Biochemist: The target is a polymerase nucleotidyl transferase domain-containing protein from Betaproteobacteria, possibly just one domain: MGTLDTLHSKRKEILDTAARHGARNVRVFGSVARGSDTDESDIDLLVEFEPDRSLYDLVGLQLDIESLLGRRADVVTEGSLSTYLRERVLAEAFPL

The starting design is an 89-residue minibinder: NKELKEELIKTFKSLLKMMFLKAEDKNFSPEEYKKIFKRMKEVVRKEMIEFLKEFGASKEVEDFLKELEKVEDDEELKELVEKYLEKLQ

This is the structural model for those sequences.
Amino acid sequence: MGTLDTLHSKRKEILDTAARHGARNVRVFGSVARGSDTDESDIDLLVEFEPDRSLYDLVGLQLDIESLLGRRADVVTEGSLSTYLRERVLAEAFPL
Amino acid sequence: NKELKEELIKTFKSLLKMMFLKAEDKNFSPEEYKKIFKRMKEVVRKEMIEFLKEFGASKEVEDFLKELEKVEDDEELKELVEKYLEKLQ
Repeated sequence: MGTLDTLHSKRKEILDTAARHGARNVRVFGSVARGSDTDESDIDLLVEFEPDRSLYDLVGLQLDIESLLGRRADVVTEGSLSTYLRERVLAEAFPL
Repeated sequence: NKELKEELIKTFKSLLKMMFLKAEDKNFSPEEYKKIFKRMKEVVRKEMIEFLKEFGASKEVEDFLKELEKVEDDEELKELVEKYLEKLQ
């Protein structure tokens, strides 16, 4: 089962985990979105946090997703992306 | 230069705001805290490395990254960010 298939099979759990940390609009980007991922690739997620959330929520989400999937996860927001990376990421990202 | 300095000030202000604004969950076990803090340092490190990629070399960012490696808890991290923000302003 490919990485994207695994993400889709656990979609409810992933979205529930994100919601517990105040994150919504969960999208996949990076090597998984481009179809160039390996079993060792990070899972890259783009999210939107509620206004009163902190770095603790971002890190907590990363760690909980890693626990759920058994793979390293990176979580970013649109505000944390550089101008160049933002355009590339938004162009390739798609909803989970 | 002036533009670079202003962007770096914005970055440190954003980091400081995000680190401790509404940090309500303080019931971590020692093991949970250690894991969370280690990951927080990685996130801050990545943010600074991305700054260097976008804006080019900055002695302030390079010095910050060296000091970051010595930071051992979130209070020290906050103090380091405040130190650099103060130097830039």

How does it sit?

Structural biologist: All structures and binding outcomes here are computed predictions, not measurements. The binder's second helix lies across target L55, Y56, V59 and L63, and forms salt bridges with target E66, R72 and D74. From the first helix, binder M18 makes a backbone hydrogen bond with target L55.

Biochemist: In the second helix, binder M40 rests on target L55, Y56 and V59, binder V43 grazes that patch, and binder E54 meets target S82. Would one expect M40N+V43T+E54Q to bind less well than the start?

Structural biologist: Yes, far weaker binding is predicted, with no reliable pose. Polar side chains probably suit this hydrophobic patch poorly, though no single mutation can be blamed.

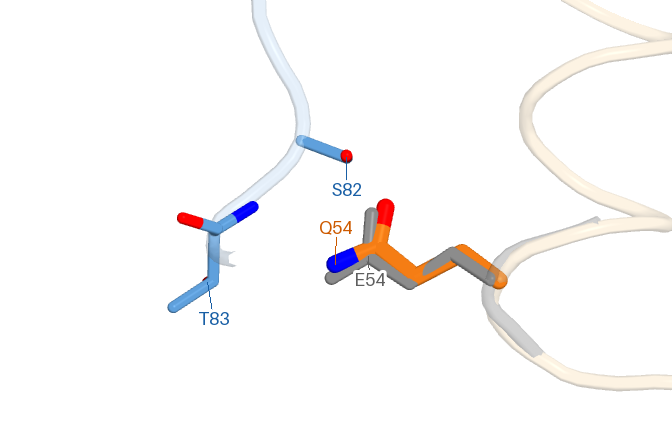
E54Q is overlaid on the earlier pose near target S82 and T83, with the old side chain gray, the new orange and target residues blue. Each close-up shows one of several predicted models, with close polar atoms joined by dashes; only those that persist from model to model count as bonds in the text.

Biochemist: Binder K35 touches target L63. Is K35A+M40W+E54T, which also revisits two of those positions, harmful or helpful?

Structural biologist: Very harmful, by prediction, and the binder's placement becomes uncertain. Tryptophan may be too bulky, but the other mutations could contribute.

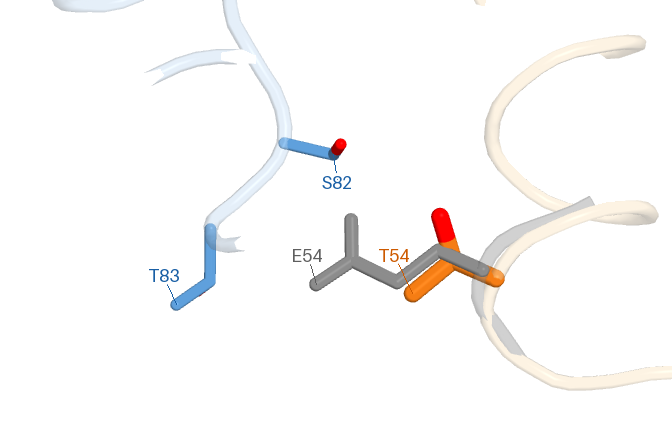
E54T is overlaid on the earlier pose beside target S82 and T83.

Biochemist: Binder R39 leans on target V59 and pairs with target E66, though close to positive target R72. Can R39Y out-bind the start?

Structural biologist: No, it is predicted to fall far short, with no convincing pose. Arginine likely fits because it offers both a hydrocarbon stem and a positive tip, and tyrosine cannot replace the salt bridge.

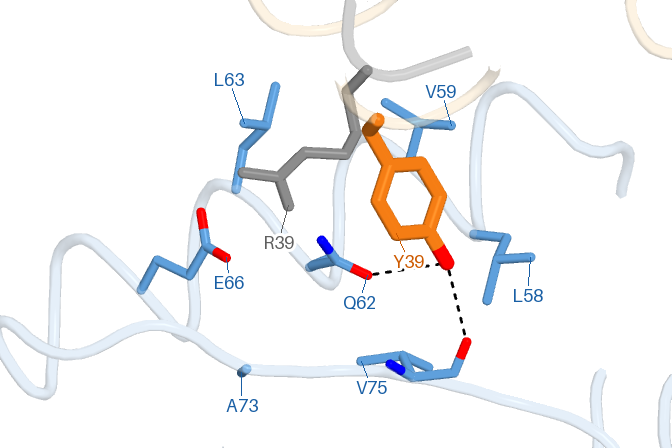
R39Y is shown among target V59, Q62, L63 and E66.

Biochemist: Binder loop residue L21 brushes target D52 and S54, while binder I36 covers target Y56 and V59. Is L21E+I36F+R39G, again replacing the arginine, expected to bind less well?

Structural biologist: Yes, much weaker binding is predicted. No dependable pose emerges, but losing the salt bridge and putting glycine in a helix are plausible costs.

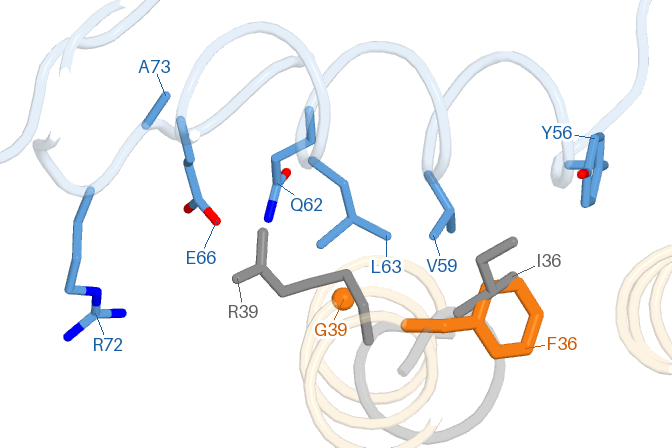
R39G and I36F appear with target Y56, V59 and E66.

Biochemist: Binder S14, in the first helix, and F20, in the following loop, have no lasting target contacts. Does S14Y+F20I hurt or help?

Structural biologist: It is predicted to help, and becomes the best design so far. Binder Y14 hydrogen-bonds to target T77 and lies against target G79 and S80, while binder E47 gains a hydrogen bond to that serine. Tyrosine's reach may explain the gain, though binder I20, still without steady contact, could act indirectly.

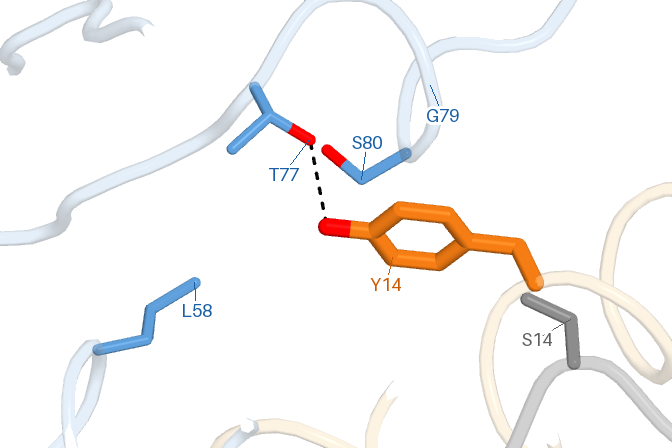
S14Y is shown with target T77, G79 and S80.

Biochemist: Binder E50, in the second helix, has no regular partner. Can adding E50M out-bind that design?

Structural biologist: Yes, in the prediction it can, and it is kept. Methionine settles against target L85, although binder E47 loses its new hydrogen bond. A nonpolar side chain presumably suits that leucine better than a carboxylate does.

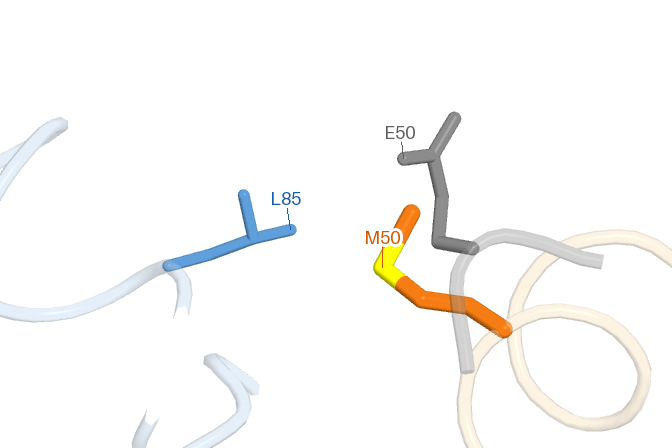
E50M appears beside target L85.

Biochemist: Binder E54 now hydrogen-bonds to target S82 and touches target Y84. Is E54D expected to bind less well?

Structural biologist: Yes, weaker binding is predicted, so glutamate stays. Aspartate trades those contacts for a salt bridge with target R88. It is probably too short to hold the original arrangement.

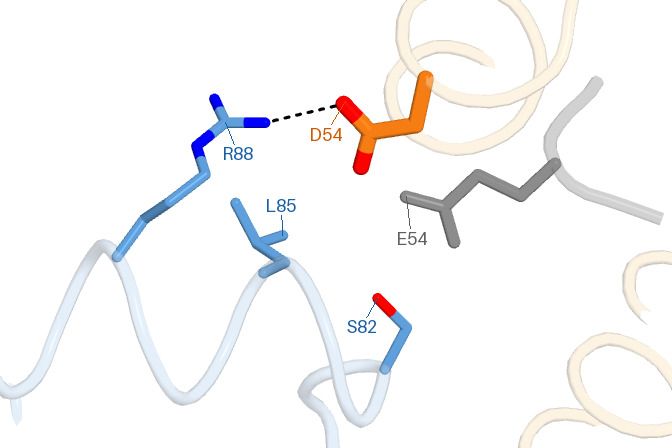
E54D is shown near target S82, L85 and R88, with the old binder overlaid on the new pose.

Biochemist: In the binder's loop, L21 grazes target S54, K22 has no steady partner, and K26 forms a salt bridge with target D57. Is L21K+K22G+K26Y harmful or helpful?

Structural biologist: Helpful, as modelled, and all three carry forward. Binder K21 forms a salt bridge with target D52 and hydrogen-bonds to its backbone. Binder Y26 hydrogen-bonds to target S54 and D57 and rests on target Y56, which binder G22 skims. Together they seem to match this acidic and aromatic edge better.

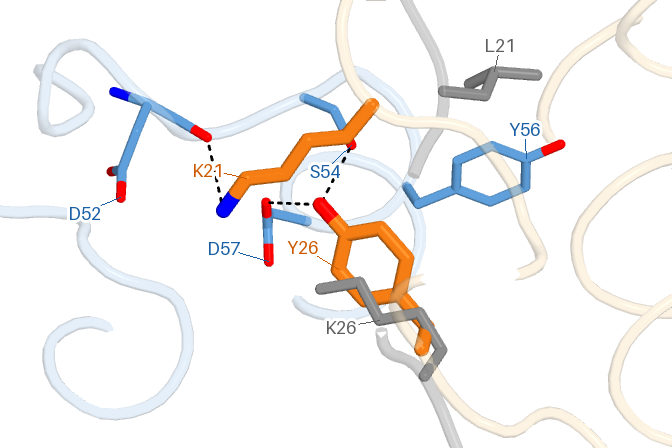
L21K and K26Y appear with target D52, S54, Y56 and D57.

Biochemist: Binder E7, in the first helix, touches target S82 and hydrogen-bonds to target T83; binder E42 currently has no stable contact. Can E7Q+E42P out-bind the best design so far?

Structural biologist: No, its predicted binding falls far short, and it cannot be placed reliably. Proline may disrupt the second helix, though its effect is not isolated.

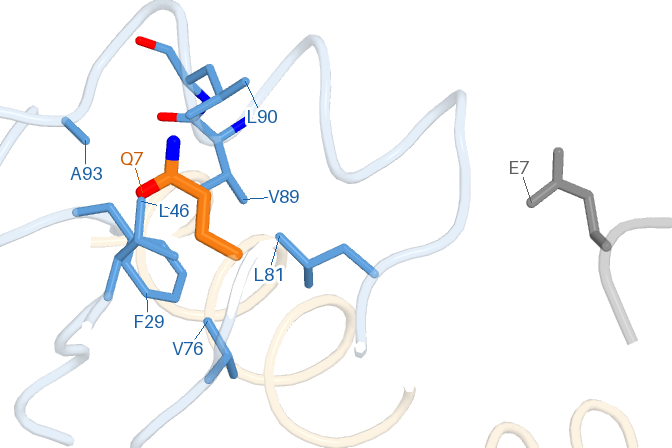
E7Q is overlaid on the earlier pose, with target V76, L81, V89 and L90 among the residues drawn.

Biochemist: Binder F37 lightly touches target Y56, and binder E47 target S80. Is F37L+E42F+E47D, all in the second helix, expected to bind less well?

Structural biologist: Yes, far weaker binding is predicted. Of the three, only binder F42 reaches the target, grazing its R72. Polar links to target T77, D52 and Y56 disappear elsewhere, suggesting a disturbed overall fit.

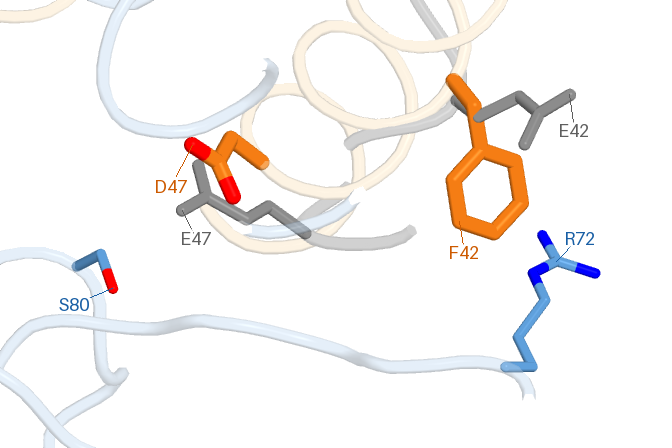
E42F and E47D are shown with target R72 and S80.

Biochemist: Binder G22 and F37 both skim target Y56. Does G22D+F37Y harm or help?

Structural biologist: Neither, by prediction, so it is not kept. Binder D22 still skims that tyrosine, while binder Y37 does not. A lost salt bridge to target D52 may be offset by new packing on target L85.

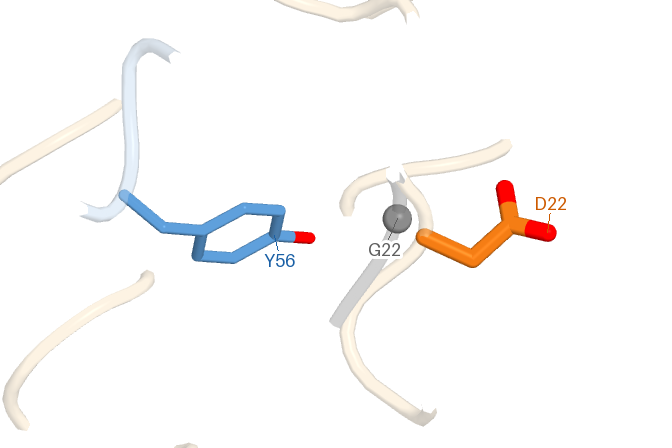
G22D appears beside target Y56.

Biochemist: Binder S58, in the third helix, makes no persistent target contact. Can S58P beat the best design so far?

Structural biologist: No, it is computed to bind far worse. Proline makes no contact either, yet some contacts with target Y56, L58 and T83 vanish. It may distort the helix and so shift the binding face.

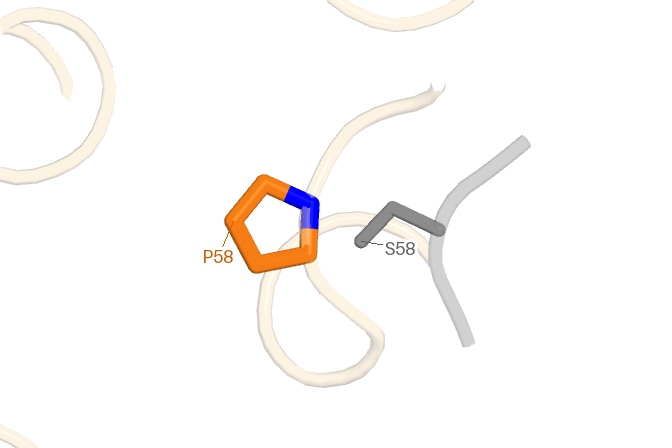
S58P is shown with the old binder overlaid on the new pose and no target residue close enough to draw.

Biochemist: Binder Y26 hydrogen-bonds to target S54 and D57, and binder R39 still pairs with target E66. Would one expect Y26F+R39E to weaken binding?

Structural biologist: Yes, a large loss is expected, with no trustworthy pose. Removing the hydroxyl and putting a negative charge beside target E66 could both contribute.

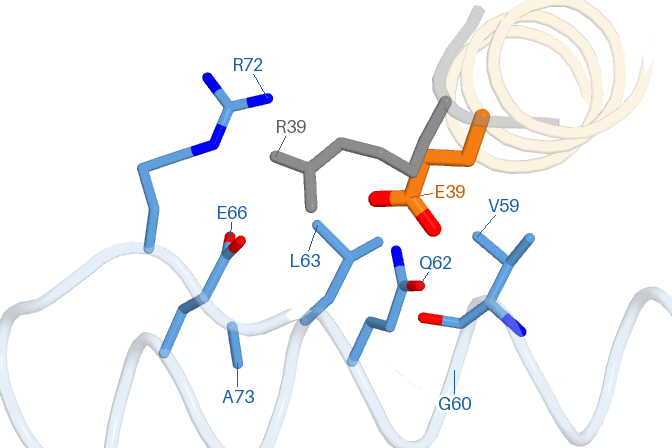
R39E is overlaid on the earlier pose near target V59, L63, E66 and R72.

Biochemist: Is E7D alone, shortening the side chain that meets target S82 and T83, harmful or helpful?

Structural biologist: Neither, the prediction suggests, and glutamate stays. Aspartate loses target S82 but keeps packing and a hydrogen bond with target T83, which seems sufficient.

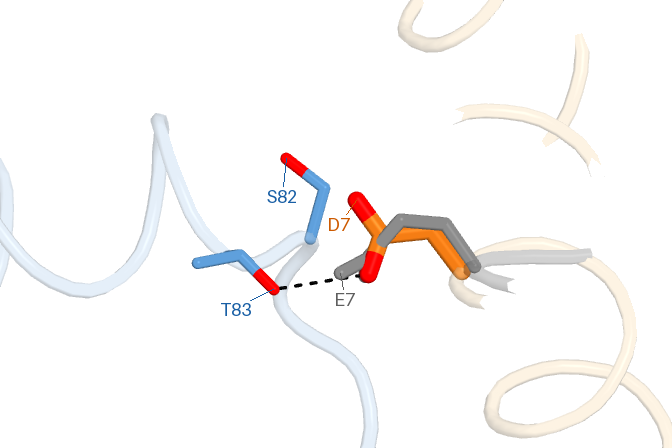
E7D appears with target S82 and T83.

Biochemist: In the binder's loop, I20 has no steady partner and F28 lies on target Y56. Can I20R+F28L out-bind the best design so far?

Structural biologist: Yes, it is predicted to, and both are kept. Binder R20 hydrogen-bonds to the backbone of target P51, and binder L28 still covers target Y56. The first helix gains packing on target F49, T77 and S80 but loses hydrogen bonds to target T83. Either mutation might improve the seating.

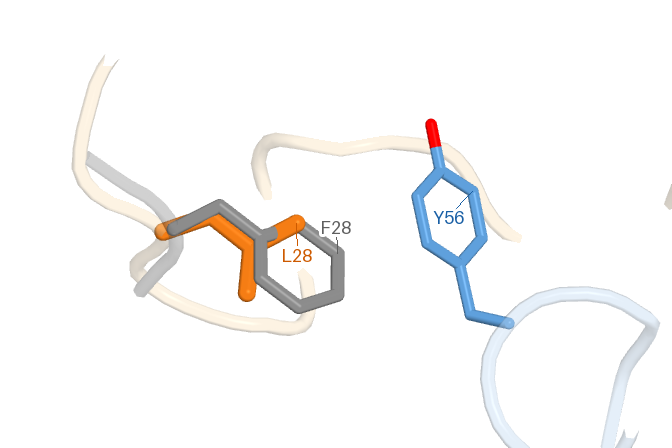
F28L is shown beside target Y56.

Biochemist: In the binder's first helix, L8 just reaches target T83, and K17 target P51. Is L8F+K17L expected to bind less well?

Structural biologist: No, comparable binding is expected, and it is not adopted. Binder F8 lies against target T83 and Y84, binder L17 has no steady contact, and binder M19 leaves target L55. Gains and losses perhaps cancel.

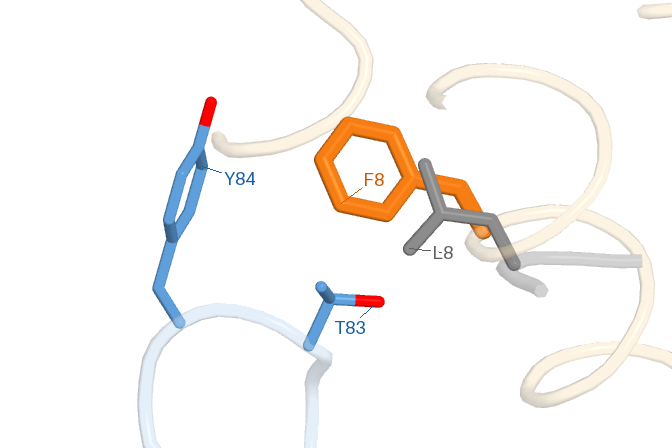
L8F appears with target T83 and Y84.

Biochemist: Binder M40 sits against target L55 and Y56. Does M40F hurt or help?

Structural biologist: It hurts predicted binding, so methionine remains. Phenylalanine touches the same residues, so the contacts don't explain the loss. A flexible nonpolar chain may simply fit best, consistent with the asparagine and tryptophan variants.

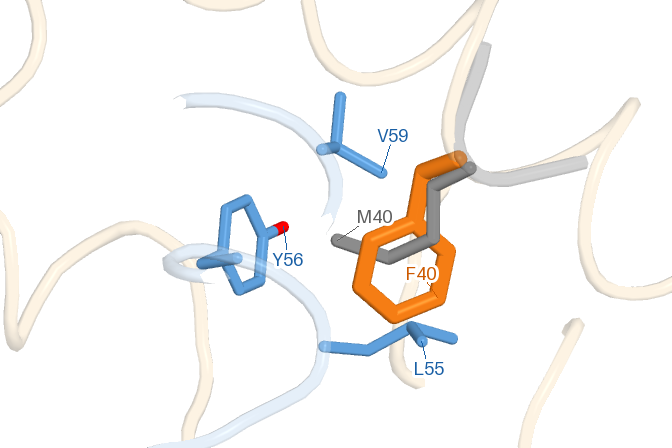
M40F is shown with target L55, Y56 and V59.

Biochemist: Binder Y14 engages target T77, G79 and S80, and binder I36 covers target Y56 and V59. Can Y14H+I36V out-bind the best design so far?

Structural biologist: No, the prediction is a tie, and nothing is carried forward. Histidine keeps the hydrogen bond to target T77 and valine keeps both partners, so similar chemistry seems to suffice.

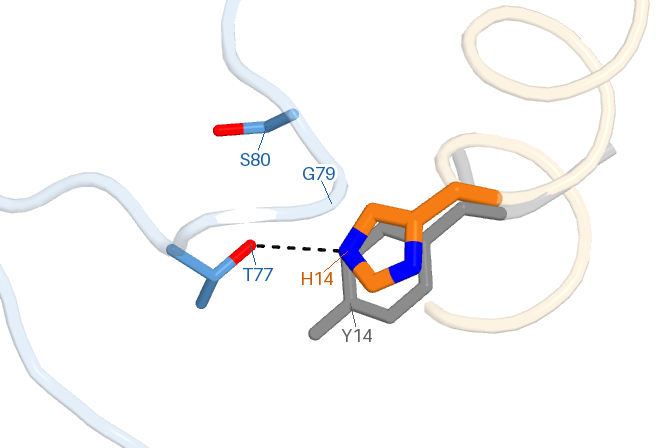
Y14H appears with target T77, G79 and S80.

Biochemist: Binder E7 now only grazes target T83, while binder D74, in the fourth helix, touches and hydrogen-bonds to target Y56. Would E7F+D74R be expected to bind less well?

Structural biologist: Yes, far weaker binding is predicted. Binder F7 meets target L81 and S82, binder R74 touches target Y56 without the hydrogen bond, and packing on target T77, G79 and S80 diminishes. The lost bond or a displaced first helix could be responsible.

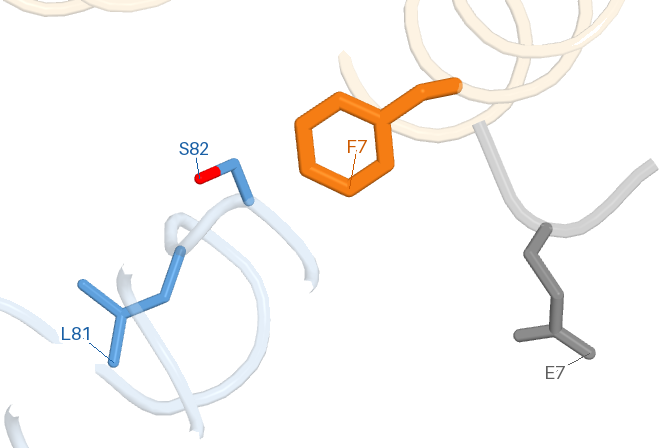
E7F is shown near target L81 and S82, with the old binder overlaid on the new pose.

Biochemist: Which design is best overall?

Structural biologist: The one carrying S14Y+F20R+L21K+K22G+K26Y+F28L+E50M, predicted to bind far better than the start and with a confident interface: NKELKEELIKTFKYLLKMMRKGAEDYNLSPEEYKKIFKRMKEVVRKEMIMFLKEFGASKEVEDFLKELEKVEDDEELKELVEKYLEKLQ

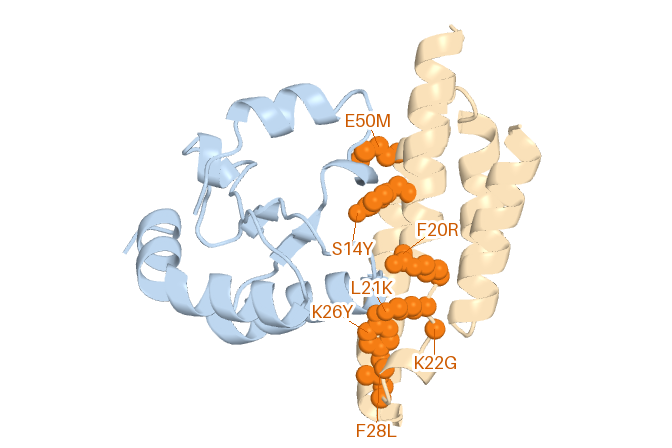
The whole complex shows the target in pale blue and the binder in pale orange, with side chains that differ from the start as orange spheres.

Biochemist: What does this target want from a binder?

Structural biologist: The predictions favor nonpolar cover for target L55, Y56 and V59, supplied by binder M18, L28, a branched residue at 36 and flexible M40. Beside that patch, they favor binder R39 facing target E66, and probably binder D74 hydrogen-bonding to target Y56.

At one edge, the favored binder loop combines R20, K21 and Y26, offering hydrogen bonds and positive charge to the target stretch from P51 to D57. At the other, a hydrogen-bonding ring at binder position 14 suits target T77, binder M50 suits target L85, and glutamate outperforms aspartate at binder position 54.

The predictions discourage replacing binder R39, putting aromatic or small polar residues at binder position 40, and introducing proline into the helices, even away from the interface.